# Editing a minibinder against a PEP-CTERM protein

The target is the PEP-CTERM sorting domain-containing protein from *Parazoarcus communis*.

Target sequence: MNTLTYVFRKLAAALVLSLGILLPQAHAAAEVYTLNGVAEDGPLAGGLYSGQFAFDRALLSGIGDESLMLDWIDLEVFGQRFDATVMAAAPTASFFDGSLLGIDLVYDDGLNGFAFVSGFFSLGDAYFAYQSPLGAGFGSVAIAPVPEPSQVLMLLAGLGLVGGMVRRRAA

Starting binder: MKKLFKRVYEHFLAFLKRVSEILKKIEEKADEDDEEEVEKLLKQLIRLFEKYEEKFLIVMKLIKRAAQ

Modelled complex:
Amino acid sequence: MNTLTYVFRKLAAALVLSLGILLPQAHAAAEVYTLNGVAEDGPLAGGLYSGQFAFDRALLSGIGDESLMLDWIDLEVFGQRFDATVMAAAPTASFFDGSLLGIDLVYDDGLNGFAFVSGFFSLGDAYFAYQSPLGAGFGSVAIAPVPEPSQVLMLLAGLGLVGGMVRRRAA
Amino acid sequence: MKKLFKRVYEHFLAFLKRVSEILKKIEEKADEDDEEEVEKLLKQLIRLFEKYEEKFLIVMKLIKRAAQ
């Protein structure tokens, strides 16, 4: 039981990792990320912002400082929705040695405004800034990847095959 | 303790960590007498300061109205 189960878990992990390695080569290189945060100070402290954005990883060299225009962004900031068309300039993602540091964008309509500012060392250095008629403040930025649908499908198929084999064999 | 500008301060510290890493590489390449790489690294350092200035000014310009 222990030895067979241990070996099976190792093989399943290797299979999952192998499939993960192979899947990126078969896809269009667009990647989707979630973004979430909360204003930590100022008159709108506790206010939430969230959204998703995408960029094409195939455009990266993976060396040094790089910036890519976002393919798209969909944000909800303090209960209002925004996309790339309303920003002061085209939003970008910033990278160092292929690692995402965050996004850079500015929205300003003369009454309300906000900015996302990418980090210099890691994602943890990224932050949010806002301005309103009541005052200004800053907040957190938490960014996480959304797996590509084909990667998720292949992972689920692999886990299903492995799980099915274990159950049939044990029966 | 006041947490106003904490995020801006931490962002500046992250910038300084990147500066420190470039300076270490410059020292290493200078010890190897690789003047061409030292010059390349100095240009990268200048560009890094320019990127920090751009981001900082965007934020200061944004919040300037709240201070008025």

All structures and binding effects described here are computed, not measured.

## Round 1: tryptophan in place of Phe5, lysine in place of Phe15

This variant underperforms the starting binder by far in silico. In the binder's first helix, Phe5 rests on target Phe138 and Phe15 on target Phe120. No reliable pose emerges after the edits. A charge beside Phe120 may be costly, though the bulkier tryptophan could also contribute.

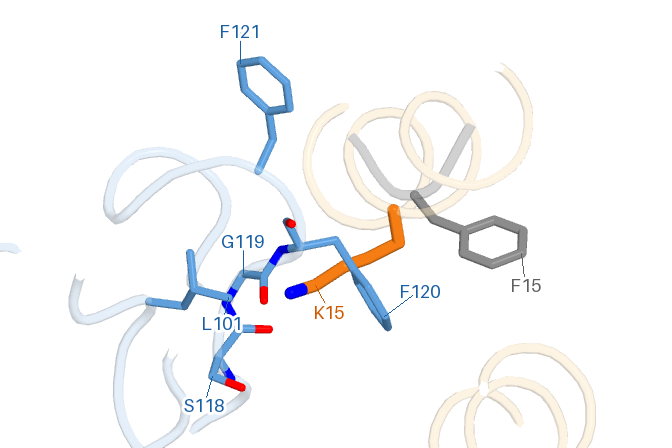
Lysine in place of Phe15, overlaid on the earlier pose near target Phe120, with the old side chain gray, the new orange and target residues blue. In every panel, a dashed line is a polar contact in that particular model; some don't hold up in repeat predictions, and the text doesn't count them.

## Round 2: leucine in place of Arg7 and of Val8

The pair is predicted to diminish binding. Leu8 keeps valine's contacts with target Tyr127 and Phe138. Leu7 loses arginine's contact with Tyr127 and, being uncharged, its salt bridge to target Glu40, which may explain the decline.

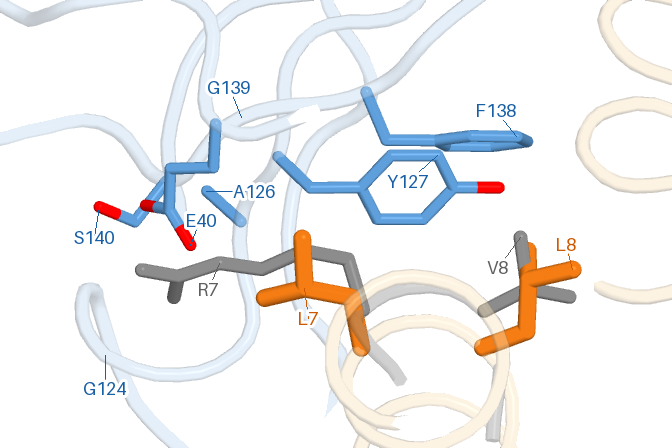
Leucine in place of Arg7 and Val8, with target Glu40, Tyr127 and Phe138.

## Round 3: phenylalanine in place of Leu48, isoleucine in place of Leu62, methionine in place of Ala66

These second-helix edits underperform heavily in silico. Leu62 covers target Gly113, Phe114, Ala115, Ala129 and Gln131, whereas Ile62 reaches only Ala129, perhaps because branching near the backbone fits poorly. Met66 loses target Gly135, while Phe48 keeps target Phe120 and adds Asp65.

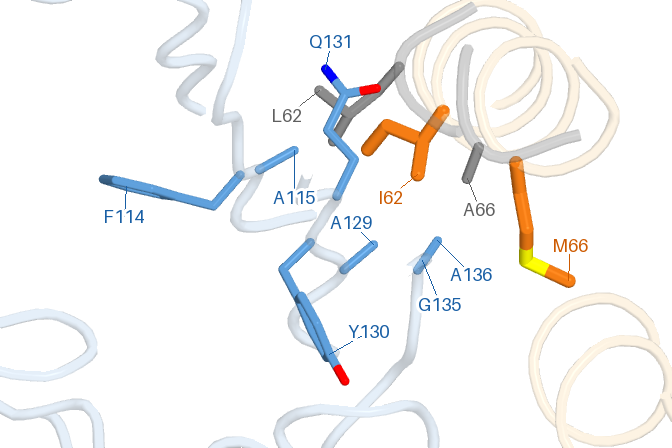
Isoleucine in place of Leu62 and methionine in place of Ala66, with target Ala129 and Ala136.

## Round 4: proline in place of Ala14, alanine in place of Leu62, glutamine in place of Arg65

Predicted binding falls sharply. The pose shifts, Ala62 leaves leucine's patch for target Gly137 and Phe138, and Gln65 lacks arginine's salt bridge to target Asp108. Proline may also distort the first helix.

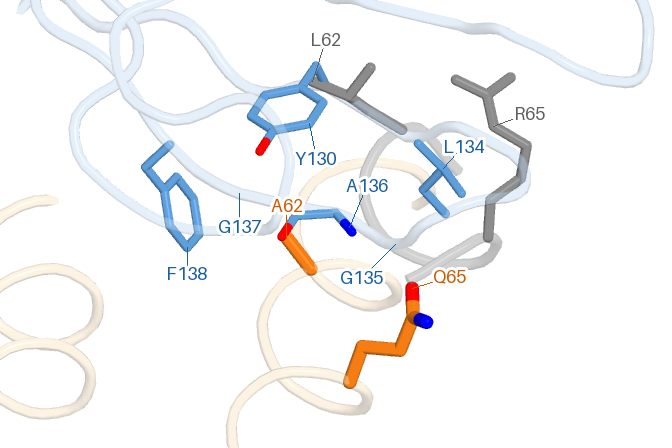
Alanine in place of Leu62 and glutamine in place of Arg65 near target Ala136 and Phe138, with the old binder overlaid on the new pose.

## Round 5: valine in place of Arg18, leucine in place of Lys55

A large loss of binding is predicted. Arg18 forms a salt bridge with target Asp65, lies against Phe96, Phe120 and Phe121, and hydrogen-bonds to the Phe120 backbone. Valine retains only the Phe120 packing. Leu55 forfeits lysine's salt bridge to target Asp104 and hydrogen bond to Ser118, so both sites lose polar links.

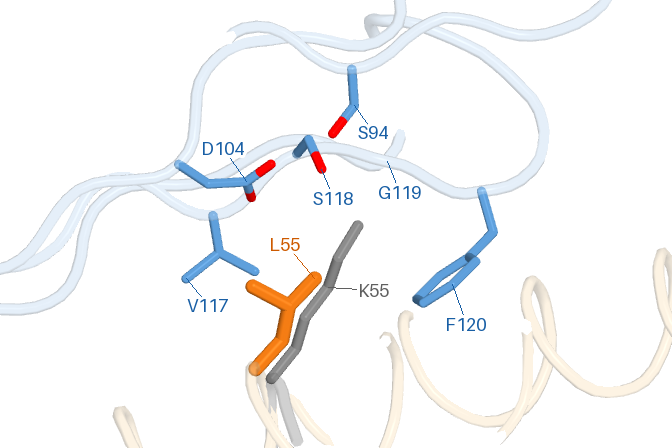
Leucine in place of Lys55, with target Asp104 and Ser118.

## Round 6: asparagine in place of His11, aspartate in place of Gln44, glutamine in place of Lys55

The variant outperforms the starting binder in silico and becomes the incumbent. Gln55 trades the salt bridge for a hydrogen bond to target Asp104, keeps the one to Ser118, and also bonds to the Ser118 backbone, which Asn11 no longer reaches. An amide, able to donate and accept hydrogen bonds, plausibly suits this polar spot. Asn11 still meets target Phe120 and Tyr127, and Asp44 only grazes the target. No single edit can be credited.

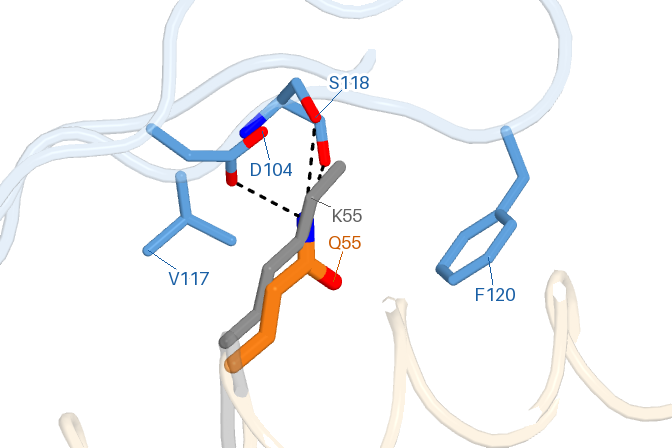
Glutamine in place of Lys55 near target Asp104 and Ser118, with the old binder overlaid on the new pose.

## Round 7: methionine in place of Ala14, proline in place of Arg18

In silico, this pair falls far below the incumbent. Met14 exchanges target Phe120 for Asp125. Pro18 touches only target Phe121, giving up arginine's polar links, and probably strains the helix.

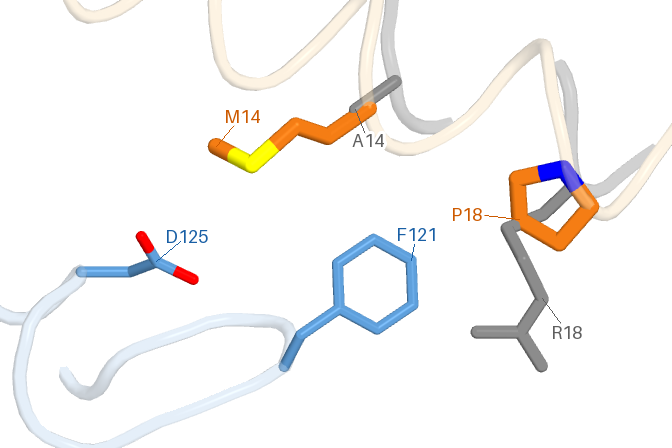
Methionine in place of Ala14 and proline in place of Arg18 near target Phe121 and Asp125, with the old binder overlaid on the new pose.

## Round 8: leucine in place of Met1, tryptophan in place of Leu62

These edits are predicted to diminish binding. Trp62 covers more surface than leucine and hydrogen-bonds to target Asp108, but Leu1 loses target Ala136, and the binder's Arg18 and Gln55 lose packing against target Phe120. The large ring may fit locally at the expense of distant contacts.

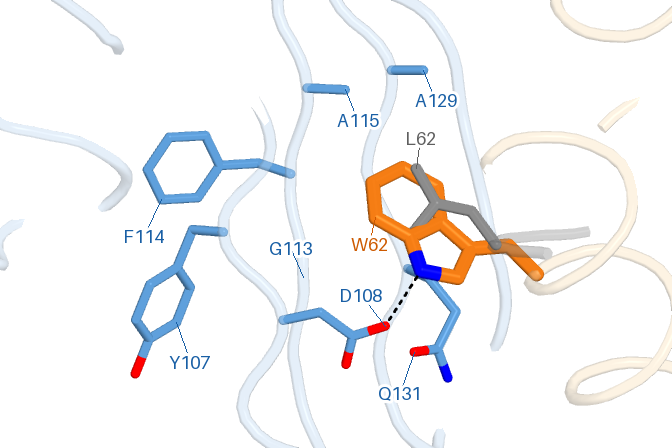
Tryptophan in place of Leu62, with target Asp108, Phe114 and Gln131.

## Round 9: tryptophan in place of Lys3, tyrosine in place of Leu62

The computed result is far weaker binding. Tyr62 hydrogen-bonds to the target's Phe114 backbone and gains Tyr130 but loses Gly113. Trp3 adds packing, yet the backbone hydrogen bonds from binder positions 1 and 3 to target Asp41 disappear, suggesting a loosened N-terminus.

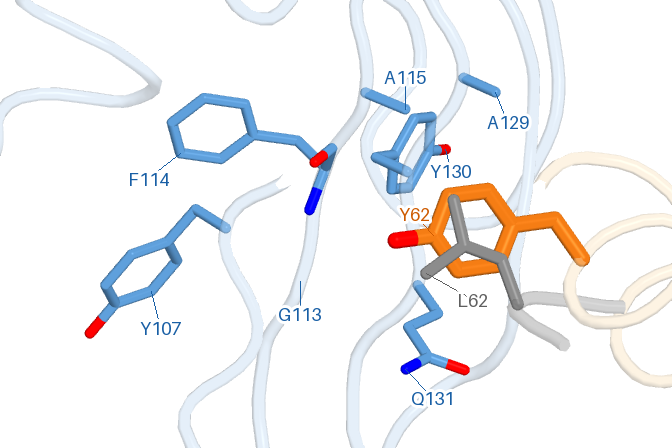
Tyrosine in place of Leu62, with target Phe114 and Tyr130.

## Round 10: glutamine in place of Arg18, serine in place of Glu21, alanine in place of Val59

This combination underperforms severely in silico, and its placement on the target is uncertain. Glu21 rested on target Phe121 and Val59 only brushed the target, so losing arginine's extensive network is the likeliest cause.

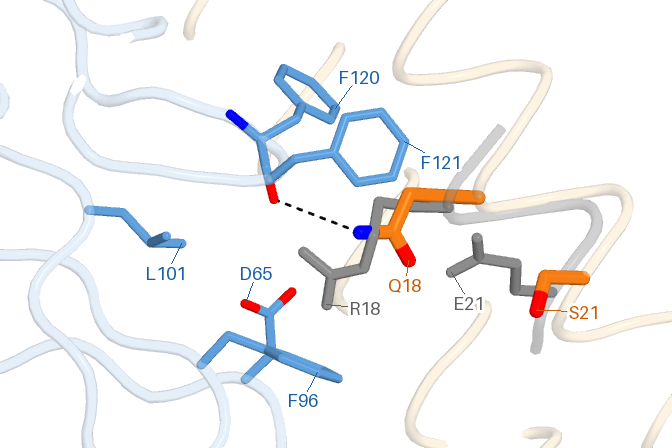
Glutamine in place of Arg18 and serine in place of Glu21, with target Asp65 and Phe121.

## Round 11: methionine in place of Ile22, aspartate in place of Glu54

Predicted binding is essentially unchanged, and the incumbent stays. Ile22 only skims target Asp65, while Met22 and both residues at position 54 lack steady target contacts, which probably explains the tolerance.

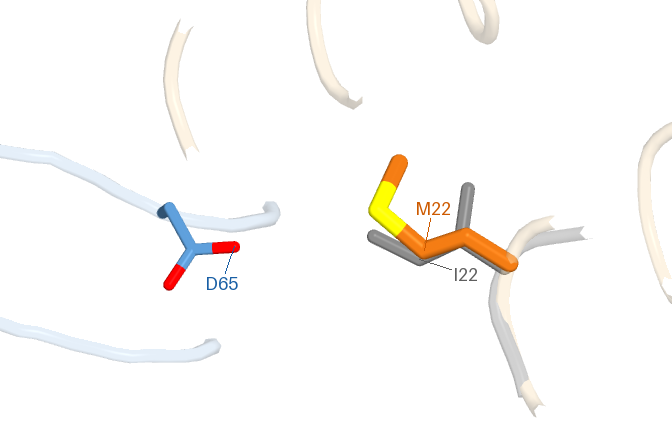
Methionine in place of Ile22, with target Asp65.

## Round 12: serine in place of Arg18, asparagine in place of Gln55

Binding is predicted to diminish greatly. No dependable pose is found. Both side chains are shorter, and may fall short of target Asp65 and Asp104, respectively.

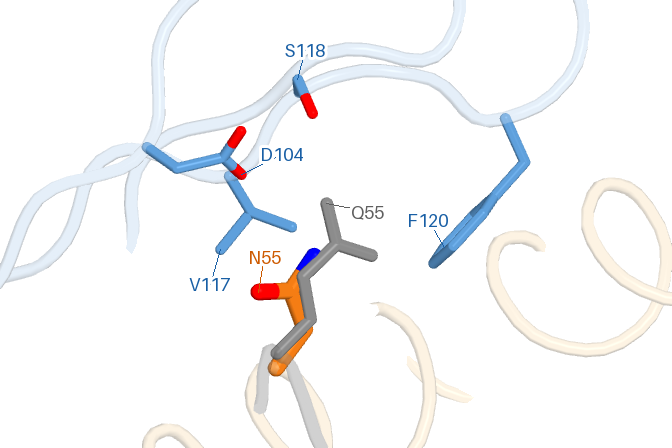
Asparagine in place of Gln55, with target Asp104 and Ser118.

## Round 13: methionine in place of Phe15, lysine in place of Arg18 and of Arg65

The variant underperforms the incumbent in silico. Lys18 reproduces arginine's contacts and Met15 still meets target Phe120. Lys65 keeps the salt bridge to target Asp108 but loses Gly110. With so much preserved, the contacts explain the decline only weakly.

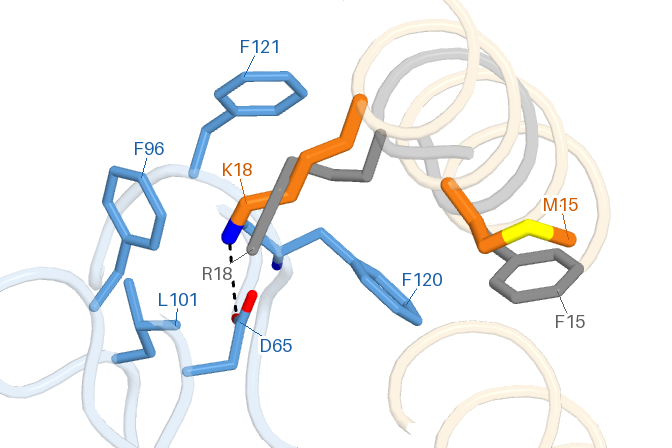
Methionine in place of Phe15 and lysine in place of Arg18, with target Asp65 and Phe120.

## Round 14: leucine in place of Ala14, phenylalanine in place of Leu62

Together these edits are predicted to boost binding, and both pass into the new incumbent. Leu14 keeps target Phe120 and Phe121 and adds Asp125. Phe62 retains leucine's contacts and extends to target Ala115 and Tyr130. A flat ring, smaller than tryptophan and without tyrosine's hydroxyl, may suit this largely nonpolar strand surface, although neither edit is tested alone.

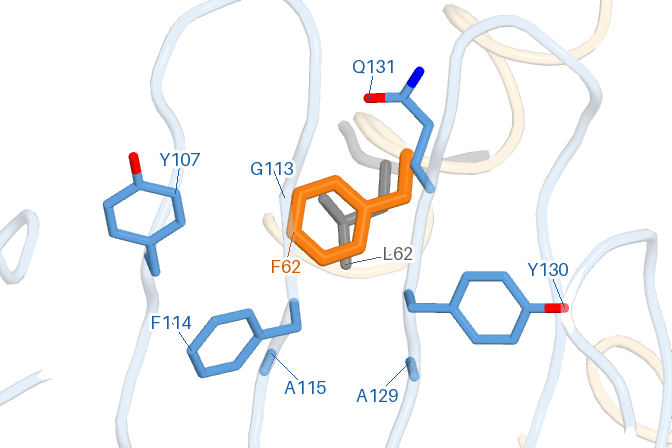
Phenylalanine in place of Leu62, with target Ala115, Ala129 and Tyr130.

## Round 15: phenylalanine in place of Asn11, methionine in place of Arg18

A steep drop in predicted binding follows. The model settles on no trustworthy pose. Methionine is long but cannot form a salt bridge with target Asp65, and Phe11 may crowd target Phe120 and Tyr127.

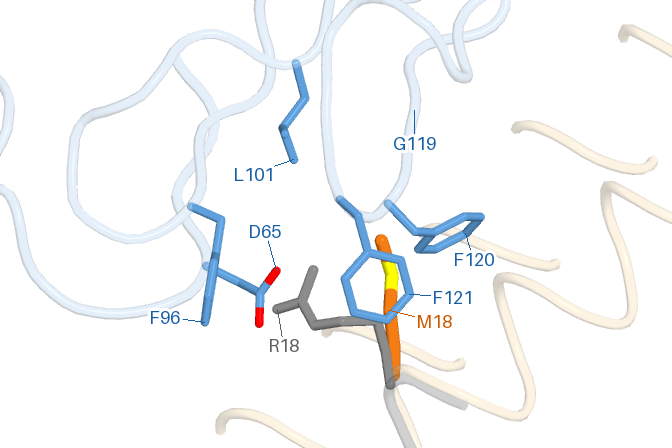
Methionine in place of Arg18, overlaid on the earlier pose near target Asp65 and Phe120.

## Round 16: asparagine in place of Arg18, leucine in place of Phe62

This pair underperforms by a wide margin in silico. Asn18 keeps only target Phe121, and Leu62 gives up target Tyr130. Because leucine served in earlier incumbents, position 18 probably accounts for more of the loss.

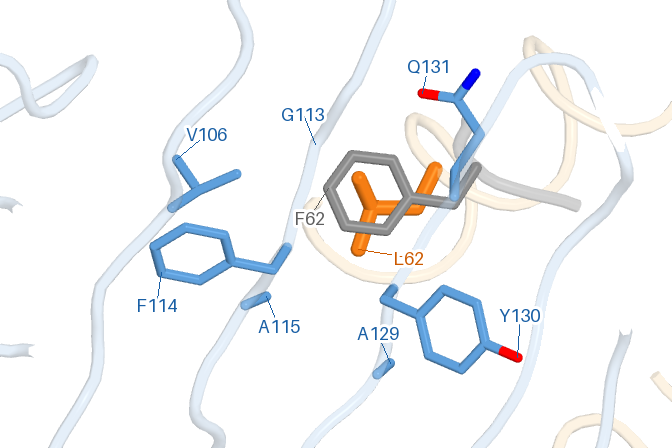
Leucine in place of Phe62, with target Ala129 and Tyr130.

## What the target wants from a binder

The best design comes from round 14. It carries Asn11, Leu14, Asp44, Gln55 and Phe62, and outperforms the start in silico with a confidently predicted interface.

Final binder: MKKLFKRVYENFLLFLKRVSEILKKIEEKADEDDEEEVEKLLKDLIRLFEKYEEQFLIVMKFIKRAAQ

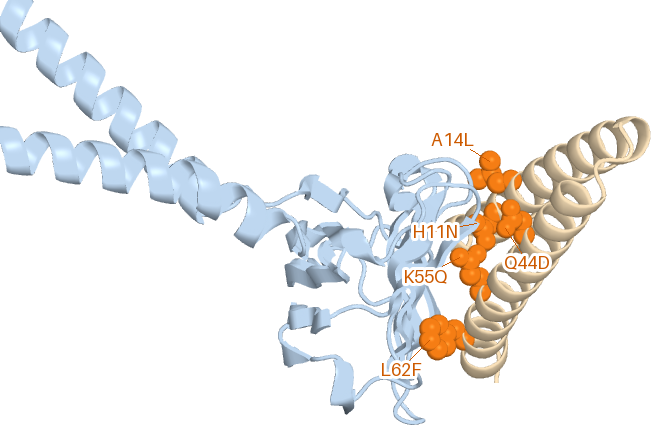
The final complex, with the target pale blue, the binder pale orange and side chains that differ from the start as orange spheres.

The predictions favor arginine at binder position 18, where a long, positively charged side chain can lie along the target's phenylalanines and reach Asp65. Every variant replacing it fares worse, the lysine variant least so, though all carry other edits. Around target Phe120, they favor nonpolar packing from binder Leu14, Phe15, Leu48 and Tyr52, alongside a compact Asn11.

On the second helix, the predictions favor glutamine at 55 for target Asp104 and Ser118, phenylalanine at 62 for the strand surface around target Ala129, and arginine at 65 for target Asp108. Binder positions 22 and 54 appear tolerant of conservative edits.

The patterns to avoid, each inferred from combined edits, are an uncharged residue at 18, proline within the first helix, charge at 15, leucine or asparagine at 55, and alanine, isoleucine, tyrosine or tryptophan at 62.